# An antibody Fv against an XRE-family regulator

The target is a transcriptional regulator of the XRE family from Thermodesulfobacteriota, possibly a single domain of the full protein.

Target sequence: MCGEIRAQNATSEDDIQRLAAFHRRLVSGEEETFPAEVADRLLAGEHPVRVLRSHRGMTLQQVADACGVTNSHISQIEKGKRSMSTELLKKMAEALRVDAELLL

The site is a largely polar patch of short helices and their connecting loops. The binder is an antibody Fv.

Starting design: VH: EVQLVESGGGLVQPGGSLRLSCAASGFTISNSEIHWVRQAPGKGLEWIGEIASSSGNSNVHEKFKDRFTISVDKAKNSAYLQMNSLRAEDTAVYYCTRRIYPGPYGYYSEVWGQGTLVTVSS VL: DIQLTQSPSSLSASVGDRVTITCRASESISDLGDDYLQWYQQKPGKAPKLLIYAASKLESGVPSRFSGSGSGTDFTLTISSLQPEDFATYYCQQSFDPSTFGQGTKLEIK

Binder residues carry the prefix H: for the heavy chain or L: for the light chain, while target residues have none. Numbering runs sequentially along each chain. All structures and outcomes here are computed, and none comes from an experiment.

At the start, the heavy chain covers the G68–T70 loop and reaches Q61, Q76 and R82. The light chain meets L60 and N71 and sets acidic side chains against R53, K79 and K81. Each mutant is made from the incumbent, the best design so far, and compared with it.

## The G68–T70 loop and its surroundings

Summary for H:E50I, H:A52M and H:Y101L together: a predicted setback. In the incumbent, H:E50 hydrogen-bonds to T70, H:A52 rests against V69 and H:Y101 against Q61. The mutant cannot be placed on the target with confidence, so its contacts are unknown. Isoleucine cannot keep the hydrogen bond and methionine may crowd the loop, but no single change can be blamed.

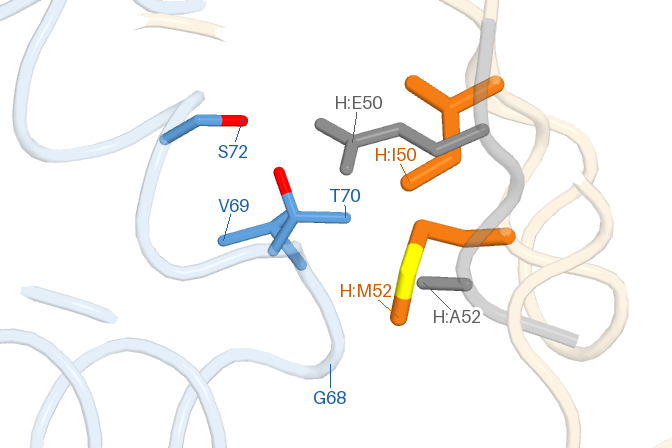
H:A52M and H:E50I beside G68, V69, T70 and S72, with old side chains in gray, new ones in orange and target residues in blue. Only one of the repeated predictions is pictured each time, with dashes for its possible hydrogen bonds; some don't hold up in repeat predictions, and the text doesn't count them.

The set H:E33Y, H:S58V, H:N59S and L:D97Y is worth a look, because it leaves predicted binding about where it was. H:Y33 adds hydrogen bonds to D65 and the V69 backbone, H:S59 bonds to T70 and R82 as well as Q76, and H:V58 keeps the backbone bond to R82. L:Y97 gives up salt bridges to K79 and K81, instead lying against S72 and Q76 and bonding to K79 through the backbone. The H:E50–T70 bond and the L:E27–K79 salt bridge also go. Gains and losses may simply cancel, and the incumbent stays.

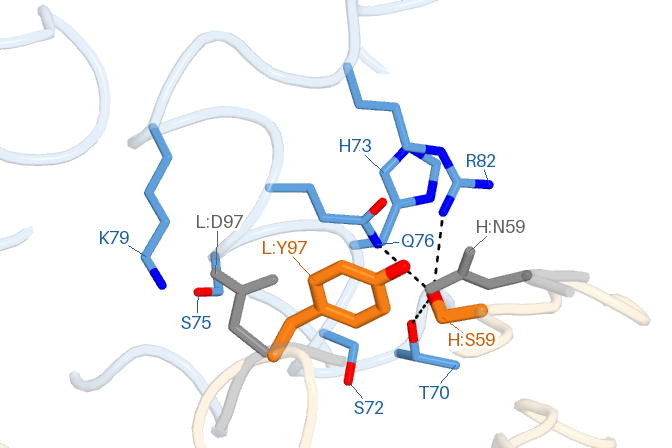
L:D97Y and H:N59S among T70, S72, Q76, K79 and R82.

The mutant with H:E33Q, H:N57Y, H:G103D and L:F96L is built from the starting design, and is predicted to be the stronger binder. H:Q33 still touches T70 and gains a hydrogen bond to Q61. H:Y57 covers H73 as well as V69, plausibly because a ring offers more surface than asparagine. L:L96 meets L60 as the phenylalanine did, and position H:103 has no lasting contact before or after. The credit cannot be divided, and all four changes enter the new incumbent.

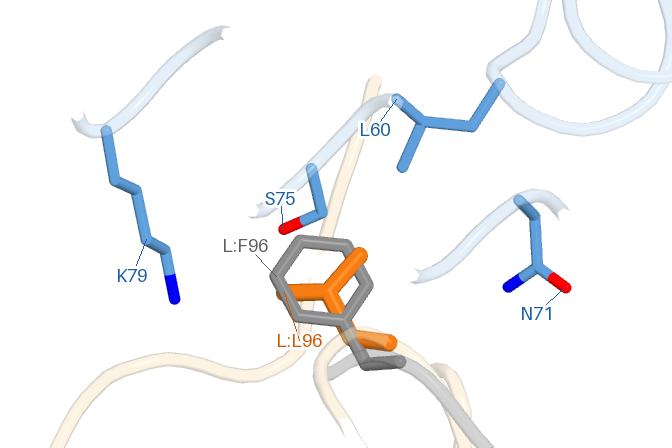
L:F96L near L60, N71, S75 and K79.

With H:A52T, the model has the binder underperforming the incumbent. Alanine lay against V69, whereas threonine meets G68, and the H:Q33–Q61 bond disappears. A hydroxyl may be a poor partner for the nonpolar V69. New light-chain bonds to S72 and Q76 apparently do not compensate.

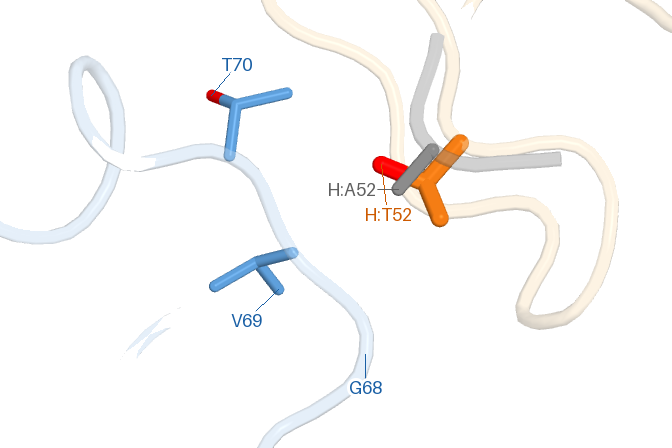
H:A52T beside G68, V69 and T70.

Summary for H:A52V: a predicted improvement. Valine keeps the contact with V69, and nearby H:Y57 now reaches T70 and hydrogen-bonds to H73, although H:Q33 loosens and L:D97 loses K81. Valine is shaped much like threonine, with a methyl in place of the hydroxyl, so the pair suggests that this spot prefers a compact nonpolar group. H:V52 is carried forward.

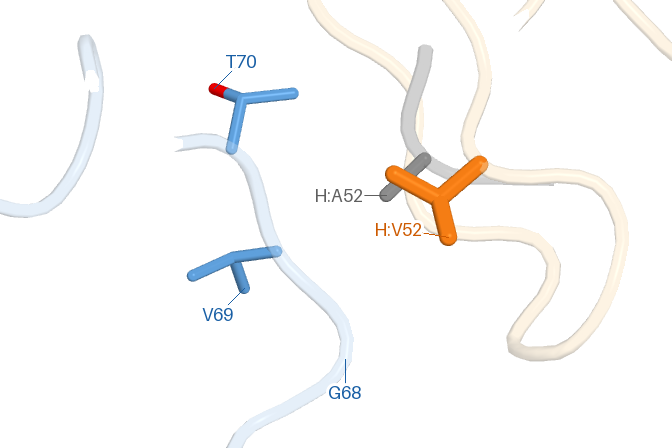
H:A52V beside G68, V69 and T70.

## The R50–Q62 stretch and neighboring contacts

The combination of H:Q33T, H:Y57L, L:D31L and L:L96H deserves attention, because it greatly impairs predicted binding. No reliable bound arrangement emerges, so only the old contacts can guide us. H:Y57 spanned V69, T70 and H73, L:D31 formed a salt bridge with R53, L:L96 lay against S75, and H:Q33 only grazed T70. Removing both the ring and the charge is a plausible cause, though neither is tested alone.

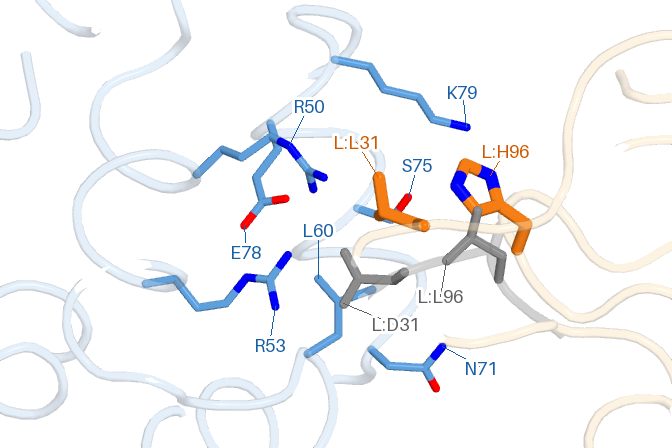
L:L96H and L:D31L, laid onto the earlier design's pose, near R50, R53, L60, N71 and S75.

Built from the incumbent, the mutant with H:P104G, L:L32M and L:D34I is the stronger binder in the prediction. Neither H:P104 nor L:D34 had a steady partner. Now H:G104 makes a backbone hydrogen bond to T59 and L:I34 leans on that same residue, while L:M32 extends the leucine's contact with S54 to G57 and M58. Glycine may free the backbone to approach, and flexible methionine may follow the target's loop more closely. All three changes pass into the incumbent as a group.

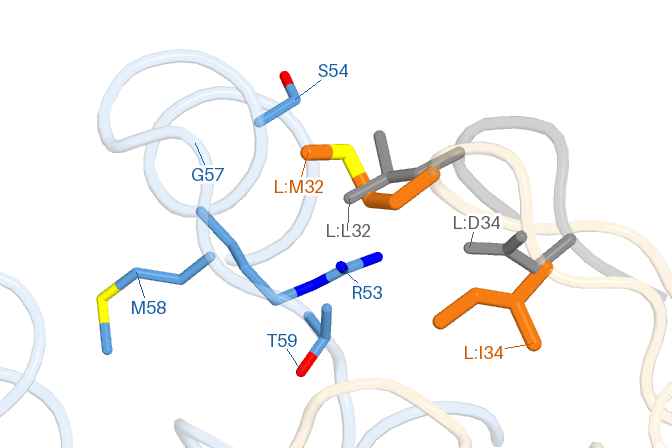
L:L32M and L:D34I along R53, S54, G57, M58 and T59.

With H:Y105L, the binder is expected to perform like the incumbent. Tyrosine lay against Q62 and hydrogen-bonded to it, while leucine only brushes T59 and Q62. That contact seems to contribute little, and the change is not kept.

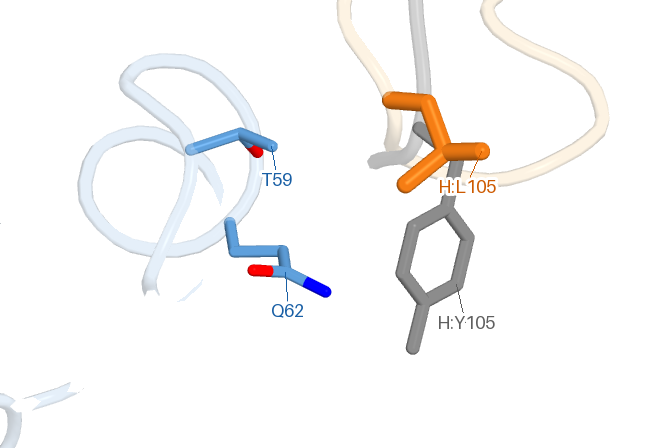
H:Y105L near T59 and Q62.

Summary for H:Y101R: a neutral change in the model. Arginine trades the tyrosine's contact with Q61 for a salt bridge to D65. H:Y107 takes over at Q61 and also bonds to D65, but the H:G104–T59 bond is lost. This looks like an even exchange, so the tyrosine stays.

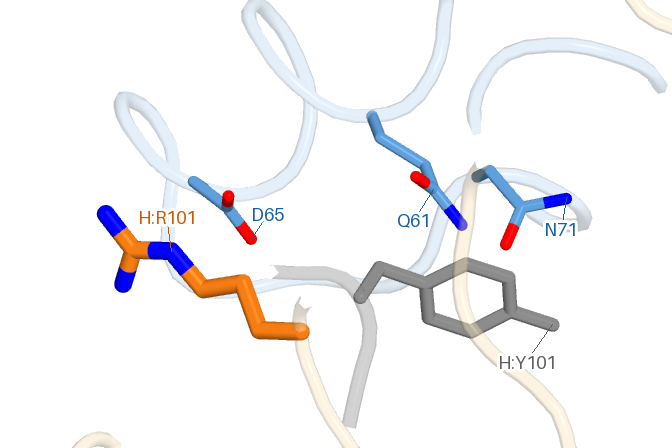
H:Y101R near Q61, D65 and N71.

The trio H:I100E, H:Y105E and L:S95T merits a look, because it doesn't move predicted binding. Position H:100 has no steady contact with either residue, and H:E105 lets go of Q62. L:T95 preserves the backbone bond to N71, which needs no particular side chain. Elsewhere, L:D97 regains K81 and L:L96 loses a backbone bond to N71. Q62 again appears dispensable, and the incumbent is unchanged.

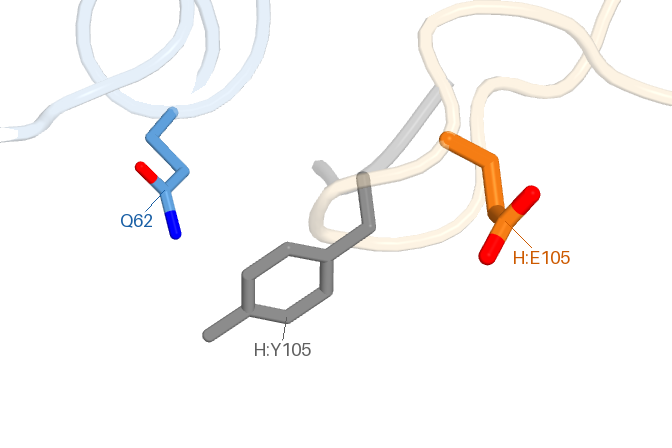
H:Y105E near Q62.

## Both chains across the site

The mutant combining H:E50N, H:N59E, H:Y105G and L:M32L comes out as the weaker predicted binder. H:E50 hydrogen-bonded to T70 and S72, but the shorter asparagine hardly reaches T70. L:L32 keeps S54 and gives up G57 and M58, and H:G105 loses Q62. H:E59 turns a hydrogen bond with R82 into a salt bridge and bonds to T70, without rescuing the mutant. Since H:105 has tolerated other changes, H:50 and L:32 are likelier suspects, though neither is isolated.

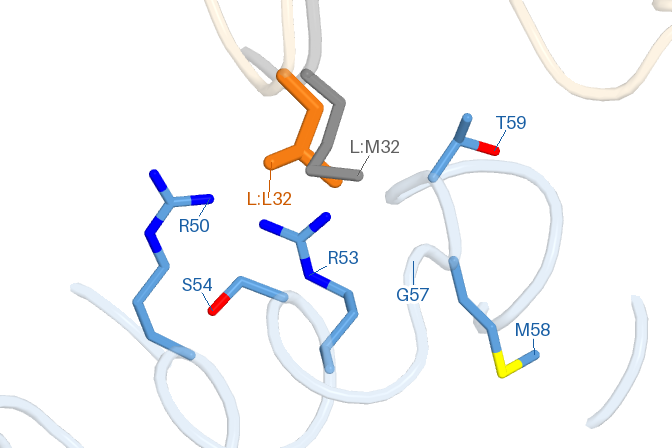
L:M32L near S54, G57, M58 and T59.

With L:D97N, the binder is predicted to fall far below the incumbent. Aspartate hydrogen-bonds to S75 and Q76 and forms a salt bridge with K79. Asparagine, almost the same size but uncharged, only skims these residues and S72. The charge probably holds this network together. Tyrosine was tolerated here in an earlier design with other changes, so a large ring may offer a different way to fit.

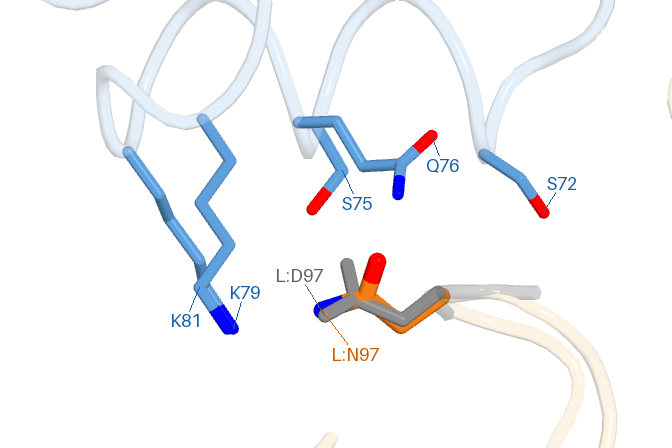
L:D97N among S72, S75, Q76, K79 and K81.

Summary for H:V52G: a predicted setback. Without a side chain, the position loses V69 and scarcely meets G68 and T70. H:Y57 also loses T70 and its bond to H73, and H:N59 loses R82, although H:Q33 and H:S54 gain contacts. Valine thus seems both to cover V69 and to help seat the rest of CDR-H2.

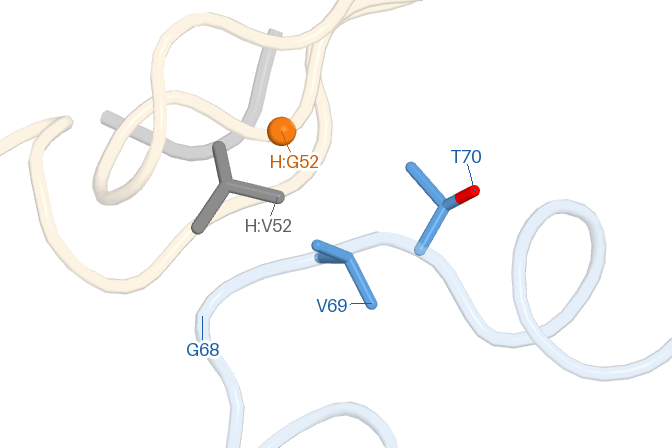
H:V52G beside G68, V69 and T70.

L:Y36K is worth examining, because it weakens modelled binding. Tyrosine only grazes L60 and N71, and lysine only grazes Q61 and N71, so the direct contacts explain little. Nearby, L:D31 loses a salt bridge to R50 and L:I34 loses T59. The ring may support the shape of CDR-L1.

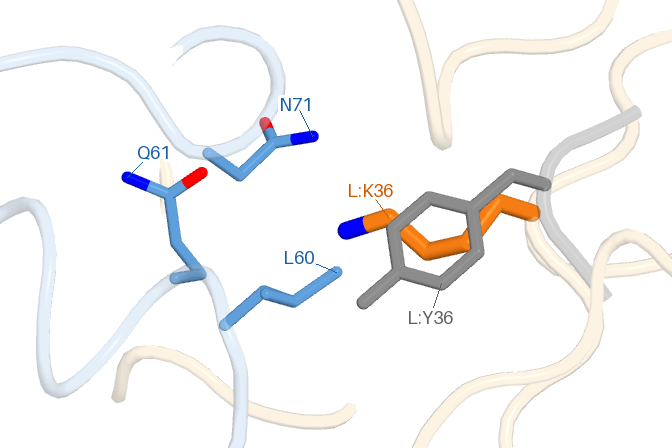
L:Y36K near L60, Q61 and N71.

The mutant carrying H:Y57K, H:G104H, L:M32I and L:D97Q is predicted to be a far weaker binder than the incumbent. H:K57 keeps V69 but loses T70 and H73, and L:I32 makes only glancing contacts where methionine lay along S54, G57 and M58. L:Q97 holds S75 but not Q76 or K79. H:H104 keeps the T59 bond and adds Q62 and D65, evidently not enough. The result echoes L:D97N, but any of the changes could contribute.

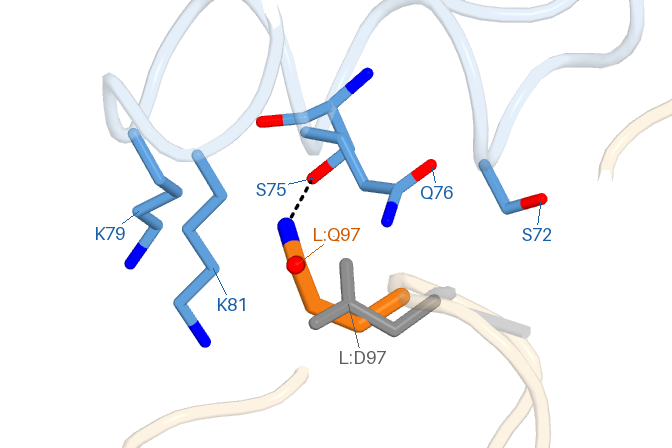
L:D97Q among S72, S75, Q76, K79 and K81.

## The whole interface

The best design is the incumbent formed by adding H:P104G, L:L32M and L:D34I to the earlier H:E33Q, H:N57Y, H:G103D, L:F96L and H:A52V. It is predicted to bind far better than the start, with a confidently modelled interface.

Final design: VH: EVQLVESGGGLVQPGGSLRLSCAASGFTISNSQIHWVRQAPGKGLEWIGEIVSSSGYSNVHEKFKDRFTISVDKAKNSAYLQMNSLRAEDTAVYYCTRRIYPDGYGYYSEVWGQGTLVTVSS VL: DIQLTQSPSSLSASVGDRVTITCRASESISDMGIDYLQWYQQKPGKAPKLLIYAASKLESGVPSRFSGSGSGTDFTLTISSLQPEDFATYYCQQSLDPSTFGQGTKLEIK

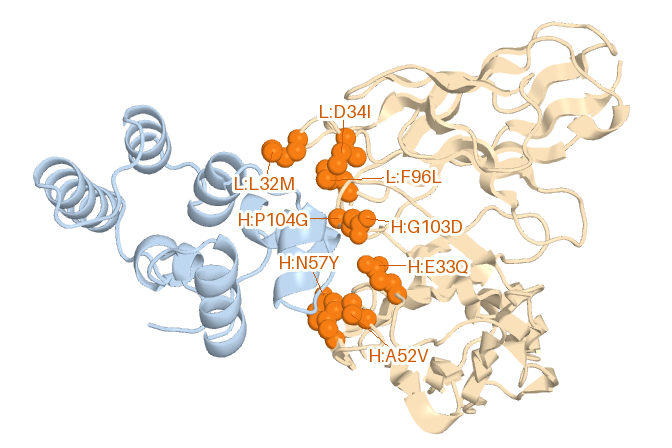
The final complex, with the target in pale blue, the binder in pale orange and side chains that differ from the start as orange spheres.

The clearest preferences come from single changes. The predictions favor a compact nonpolar side chain at H:52 against V69, with valine ahead of alanine, threonine and glycine. They favor aspartate at L:97 facing S75, Q76 and K79, and tyrosine over lysine at L:36.

On the weaker evidence of grouped changes, they favor glutamate at H:50 for T70 and S72, an aromatic ring at H:57 over V69 and H73, and an acid at L:31 for R50 and R53. Methionine at L:32, isoleucine at L:34 and glycine at H:104 together suit the stretch from S54 to T59.

H:105 appears permissive, and H:101 accepts arginine as readily as tyrosine. The predictions argue against a neutral amide at L:97, a hydroxyl or a missing side chain at H:52, and lysine at L:36, and they give no reason to trade established contacts for new polar ones at Q62 or D65.